Designing a Minibinder for a TetR/AcrR Family Protein

Our target was a TetR/AcrR family transcriptional regulator C-terminal domain-containing protein from Streptomyces.

Here is its sequence: MLSVARALRRRLRDHPHLVALVHERGLTDRMFLPAQRVLAREAHAAGLRGERAAEFVRAVQFQVVGHVLVERNRERAPAQHPAQEELRDAVSAGDDPALARALARPVDTERLFTTAVGALVRALLAPREEHPGADGRPGSR

And here is the starting binder: MSLSEEELERLFDPELVKALSKYLPKLLKELVEEIKNAKDEEEREERIKKLKEFLEDVYQLIERYEKDKRQ

Every structure and binding effect that follows was predicted by computer, and none was measured at the bench.

The first mutant carried two replacements in the binder's first helix, Tyr23Leu and Lys26Glu. Tyr23 lay against the target's Leu27, Arg30 and Met31, while Lys26 had no regular partner. The predicted interface came out better than that of the starting binder, so this mutant became the parent sequence, the one later changes were built on. Leu23 stayed against target Arg30 and Met31, and Glu26 formed a salt bridge with that same arginine. Reversing a positive charge near an arginine plausibly helped, though we cannot divide the credit between the replacements.

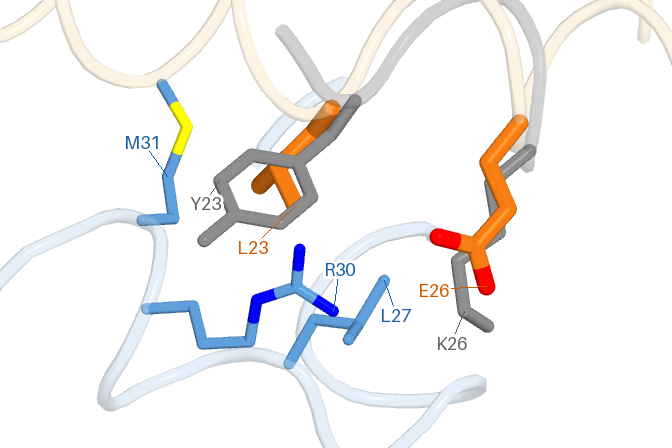
Tyr23Leu and Lys26Glu, with old side chains in gray, new ones in orange, and target Leu27, Arg30 and Met31 in blue. The close-ups each come from a single predicted structure, whose polar contacts are dashed; the text goes by what most predictions agree on, which may be fewer bonds.

Next came Leu8Ala, early in the first helix, where the leucine touched target Ser3, Val4 and Glu42. Its predicted binding paralleled that of the parent sequence, which stayed in place. Alanine reached only Val4, but the binder's Leu3 picked up contacts with target Ser3 and Val4, perhaps making up the difference.

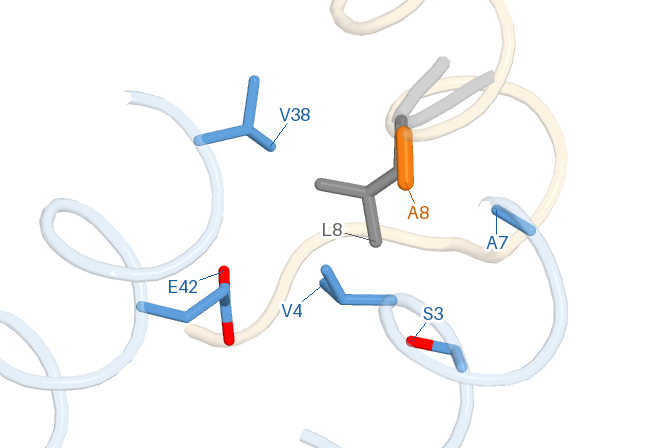
Leu8Ala beside target Ser3, Val4, Ala7, Val38 and Glu42.

Now consider Met1Phe with Asp57Asn. Met1, at the binder's tip, only grazed target Ala45. Asp57, in the second helix, nestled against target His15, His17 and Leu18, with hydrogen bonds that included the backbone of the latter two. This one was dropped, being predicted to bind far worse. No reliable bound arrangement emerged, so there were no new contacts to inspect. Backbone amides at the start of a helix welcome a negative charge, and losing it may have been costly, but Met1Phe could also have contributed.

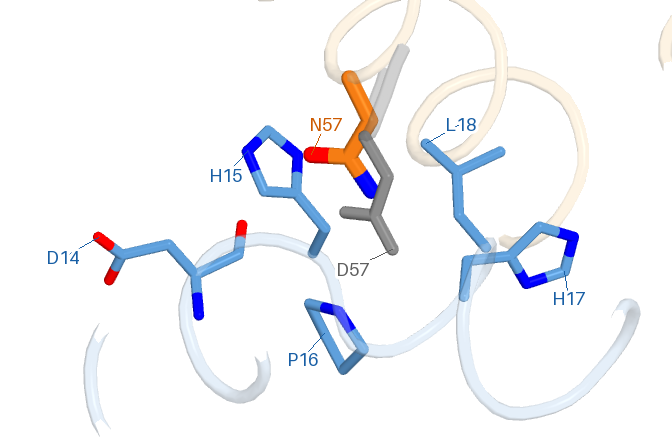
Asp57Asn with target residues Asp14 through Leu18.

Leu20Met changed a first-helix residue that just brushed target Leu18 and Met31. The modelled interface was far worse than that of the parent sequence. Yet methionine made fuller contact with both residues and reached target Val22 too. The local contacts don't explain the loss, and they remind us that touching more of the target need not improve a design.

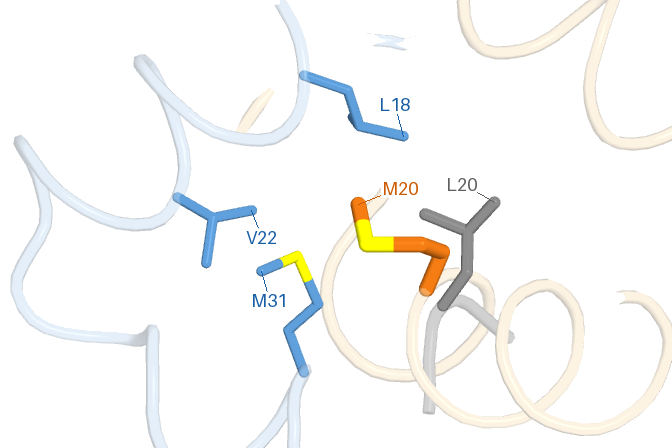
Leu20Met near target Leu18, Val22 and Met31.

In the second helix, Phe54Leu replaced a ring that rested on target Leu18 and Leu21. In predicted binding, this mutant underperformed the parent sequence by a wide margin. It could not be placed on the target with confidence. Leucine is still hydrophobic, so the likely missing ingredient was the size or flat shape of the ring.

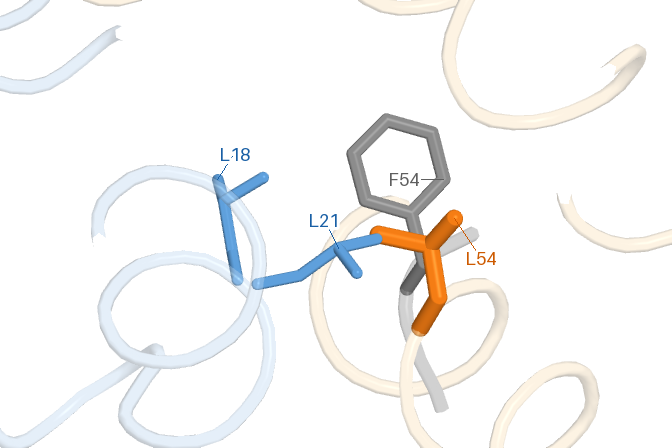
Phe54Leu with target Leu18 and Leu21.

Back in the first helix, Asp13Asn came paired with Leu23Ala. Asp13 made a salt bridge to target Arg11, and Leu23 leaned on target Arg30 and Met31. The pair was one to discard, with far weaker binding expected. Asn13 still touched Arg11 and hydrogen-bonded to it, but without the charge pairing, and Ala23 lost steady contact altogether. Either loss, or both, could account for the result.

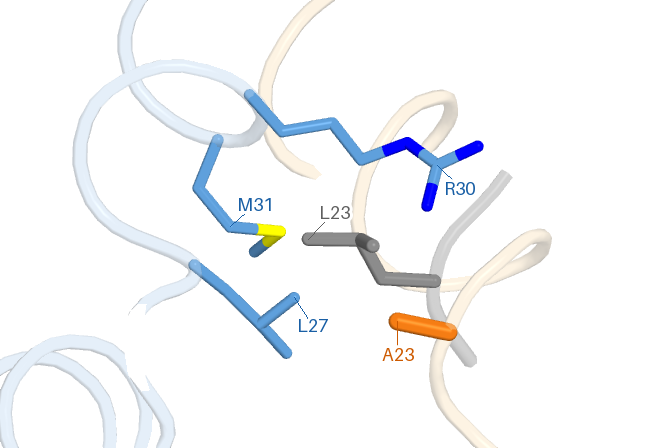
Leu23Ala opposite target Leu27, Arg30 and Met31.

Then came Leu8Tyr with Leu23Val. Recall that the binder's Leu8 met target Ser3, Val4 and Glu42, and its Leu23 met target Arg30 and Met31. The computed interface was about equal to that of the parent sequence, so neither replacement was adopted. Tyrosine kept the old neighbours and added a hydrogen bond to Glu42, while valine touched target Leu27 instead. Both changes may have been tolerated, or their effects may have cancelled.

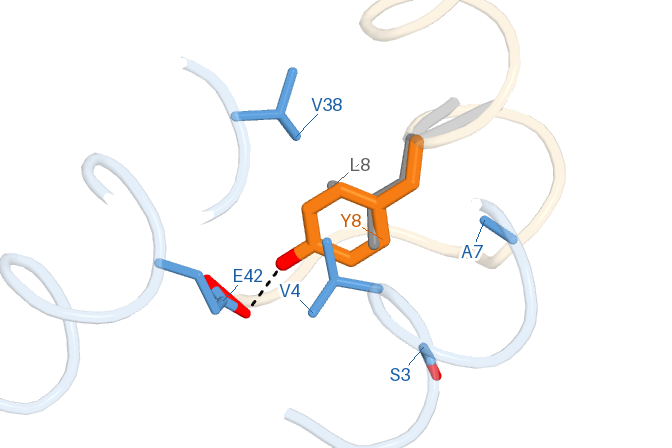
Leu8Tyr beside target Ser3, Val4, Ala7, Val38 and Glu42.

Ala19Gly removed a methyl group from the first helix, where it sat against target Met31 and Pro34. This mutant's predicted binding far outperformed that of the parent sequence, and it became the new parent. Gly19 itself only skimmed target Arg30, Met31 and Pro34. Elsewhere, though, binder Glu9 gained a salt bridge to target Arg11, binder Asp13 settled against that arginine, and binder Glu15 reached target Ala35. Glycine usually costs a helix some stability, but here the extra room may have let the helix seat itself more closely.

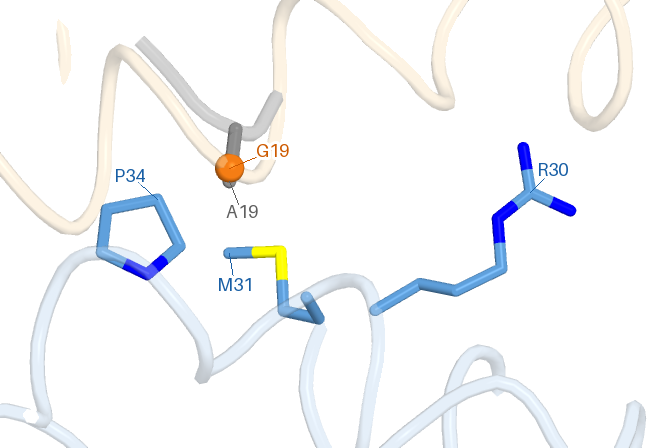
Ala19Gly facing target Arg30, Met31 and Pro34.

A turn away, Leu16Gln put a polar amide where leucine had contacted target Phe32. It was dropped, as binding was predicted to be worse. Gln16 traded that contact for a hydrogen bond to target His15, while binder Asp57 lost its own hydrogen bond to that histidine. The new bond probably did not repay the lost hydrophobic packing.

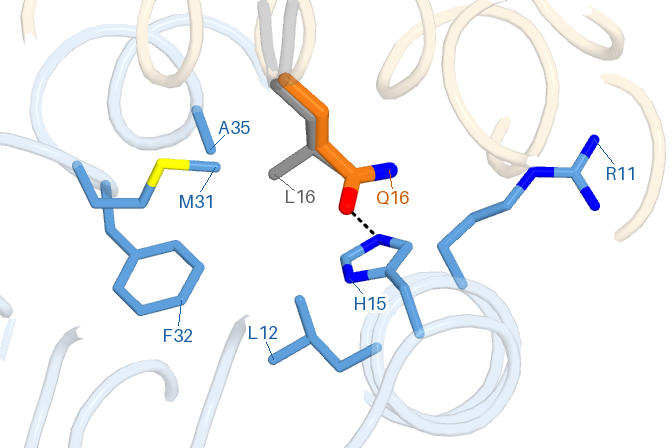
Leu16Gln among target Arg11, Leu12, His15, Met31, Phe32 and Ala35.

Asp13Glu and Asp57Glu lengthened two acidic side chains, the first paired with target Arg11 and the second tucked against target His15, His17 and Leu18. The predicted interface was much poorer than that of the parent sequence. Glu13 kept its salt bridge. Glu57 kept the bonds to the His17 and Leu18 backbone and also touched target Pro16, but lost the hydrogen bond to His15. That site may need aspartate's short reach, although neither replacement was tried alone.

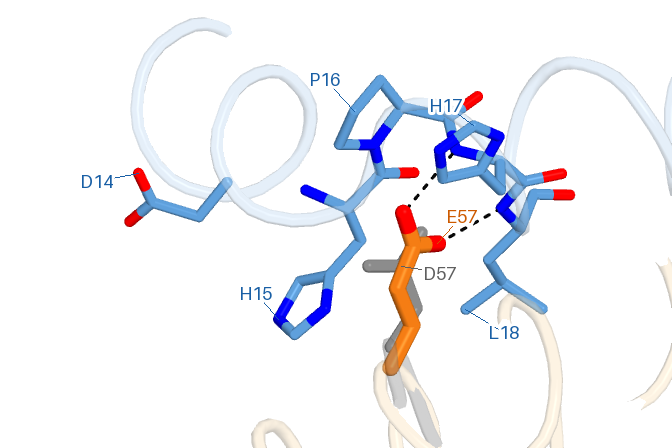
Asp57Glu with target residues Asp14 through Leu18.

Glu53Asn altered a second-helix residue lying against target His17. Its modelled binding ran level with that of the parent sequence, which was retained. Asparagine touched the same histidine, suggesting that this contact did not depend on a negative charge.

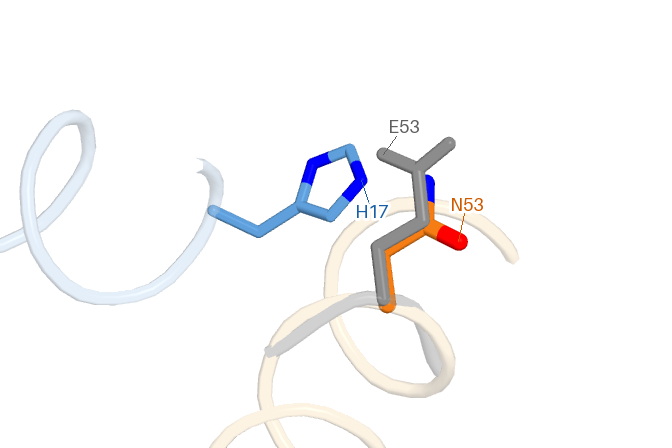
Glu53Asn next to target His17.

Another mutant combined Leu3Phe and Glu53Ile. Leu3, in the binder's opening loop, touched target Arg41, and Glu53 touched target His17. This was a mutant to set aside, with weaker predicted binding. Ile53 held on to the histidine, whereas Phe3 left the arginine and made only glancing contact with target Glu42. The lost loop contact is a possible cause, but so is isoleucine, whose branching is less comfortable in a helix.

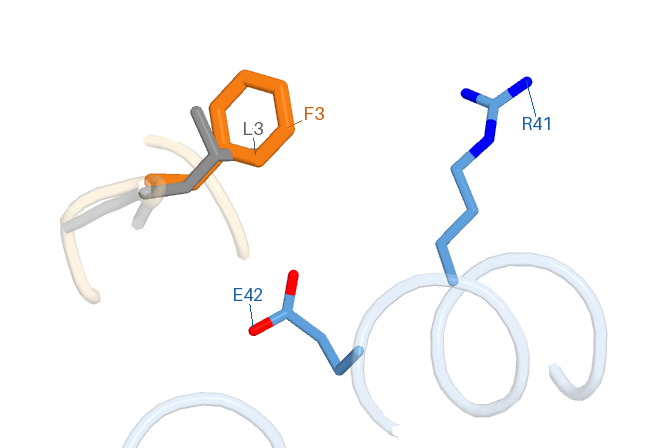
Leu3Phe near target Arg41 and Glu42.

Glu53His returned to that same neighbour of target His17. The computed interface was roughly as good as that of the parent sequence, which again stayed. His53 preserved the contact. Salt bridges from binder Glu9 to target Arg11 and from binder Arg64 to target Asp14 disappeared, apparently at little net cost.

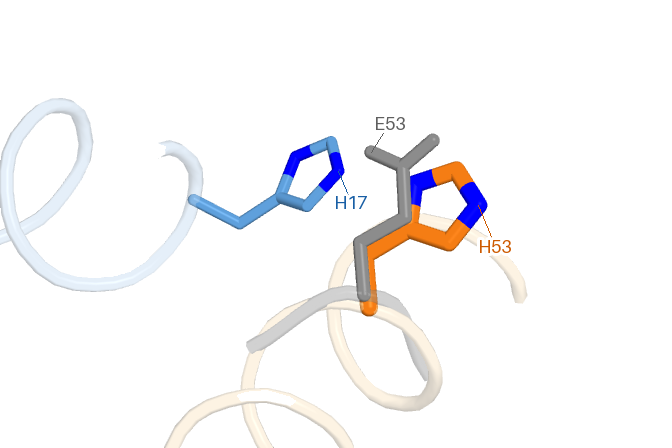
Glu53His next to target His17.

Leu16Gln then appeared together with Leu24Ala, both in the first helix. Leu16 rested on target Phe32, and Leu24 had no lasting contact with the target. The mutant was predicted to underperform the parent sequence. Gln16 again bonded to target His15 as binder Asp57 lost its bond there, and Ala24 found no partner. Since Leu16Gln alone had fared similarly, it was probably the main cause.

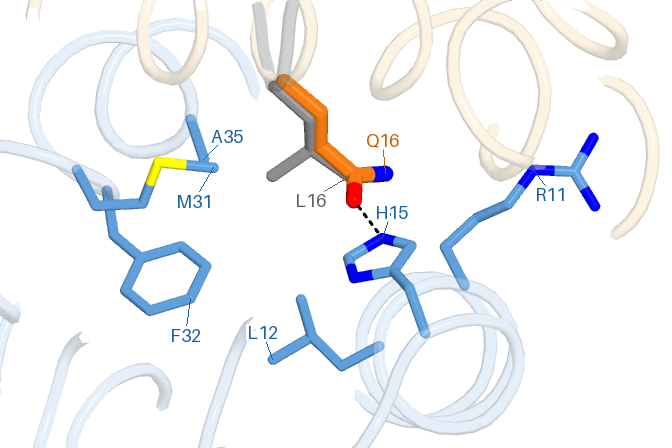
Leu16Gln in the double mutant, with target Arg11, Leu12, His15, Met31, Phe32 and Ala35.

Now take Arg10Glu with Leu61Phe. The binder's Arg10, in the first helix, scarcely met target Arg11, while Leu61, in the second, lay against target His15. The verdict was to drop it, with far poorer binding predicted. Glu10 made no stable contact, Phe61 spread across target His15 and Leu18, and binder Glu9 switched its salt bridge from target Arg11 to target Arg10. The larger ring may have crowded the site, but the contacts give no clear explanation.

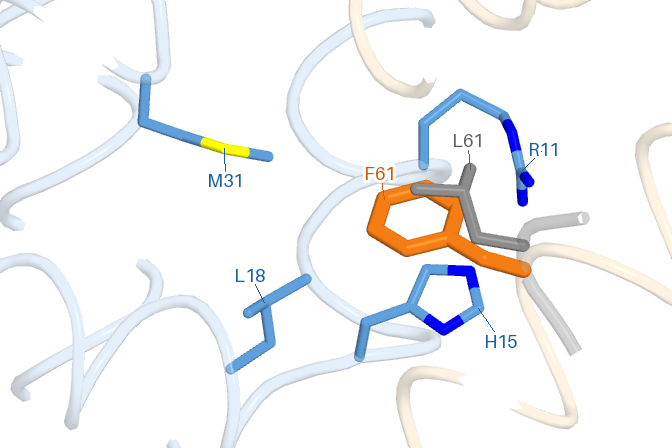
Leu61Phe among target Arg11, His15, Leu18 and Met31.

Leu3Met and Leu23Lys changed the loop residue on target Arg41 and the helix residue that, in this parent, covered target Leu27, Arg30 and Met31. The modelled interface fell far below that of the parent sequence. Met3 had no consistent partner, Lys23 hardly reached leucine's old neighbours, and the binder shifted on the target. A positive charge beside target Arg30 and two hydrophobic residues was probably a poor match, though the loop change may share the blame.

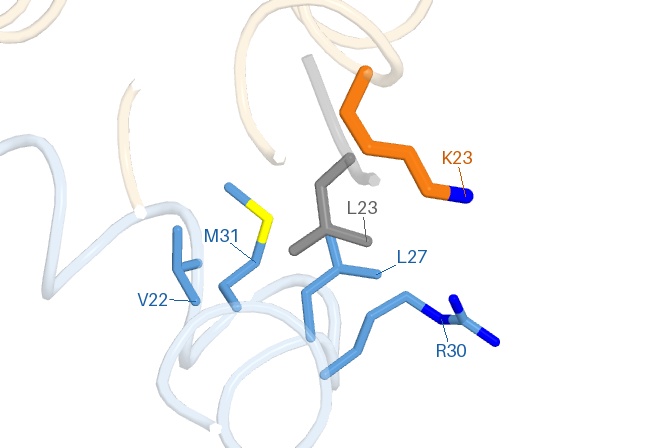
Leu23Lys opposite target Val22, Leu27, Arg30 and Met31.

So the best design overall carried Ala19Gly, Tyr23Leu and Lys26Glu. It had a confidently modelled interface and was predicted to bind far better than the starting binder.

Here is that sequence: MSLSEEELERLFDPELVKGLSKLLPELLKELVEEIKNAKDEEEREERIKKLKEFLEDVYQLIERYEKDKRQ

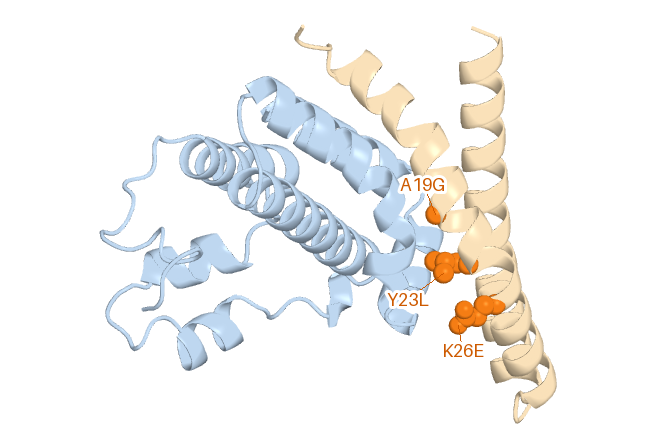
The whole final complex, with the target in pale blue, the binder in pale orange, and Ala19Gly, Tyr23Leu and Lys26Glu marked by orange spheres.

What, then, does this target want? Along the binder's first helix, the predictions favor hydrophobic side chains of the appropriate shape: Leu16 on target Phe32, Leu20 on target Met31, and a residue like Leu23 across target Leu27, Arg30 and Met31. They favor glycine at position 19, facing target Met31 and Pro34. The best design also placed acids by the target's arginines, notably Asp13 at Arg11 and Glu26 at Arg30, though neither position was changed alone. Binder Phe12 sat in a broad hydrophobic patch, but its importance was never tested.

On the second helix, the predictions favor the ring of Phe54 over target Leu18 and Leu21, and probably the short, charged Asp57 at the backbone of target His17 and Leu18. Binder positions 8 and 53 appear more forgiving. The changes to avoid are glutamine at 16, methionine at 20 and leucine at 54 and, on the less certain evidence of paired replacements, alanine or lysine at 23, asparagine or glutamate at 57, and phenylalanine at 61.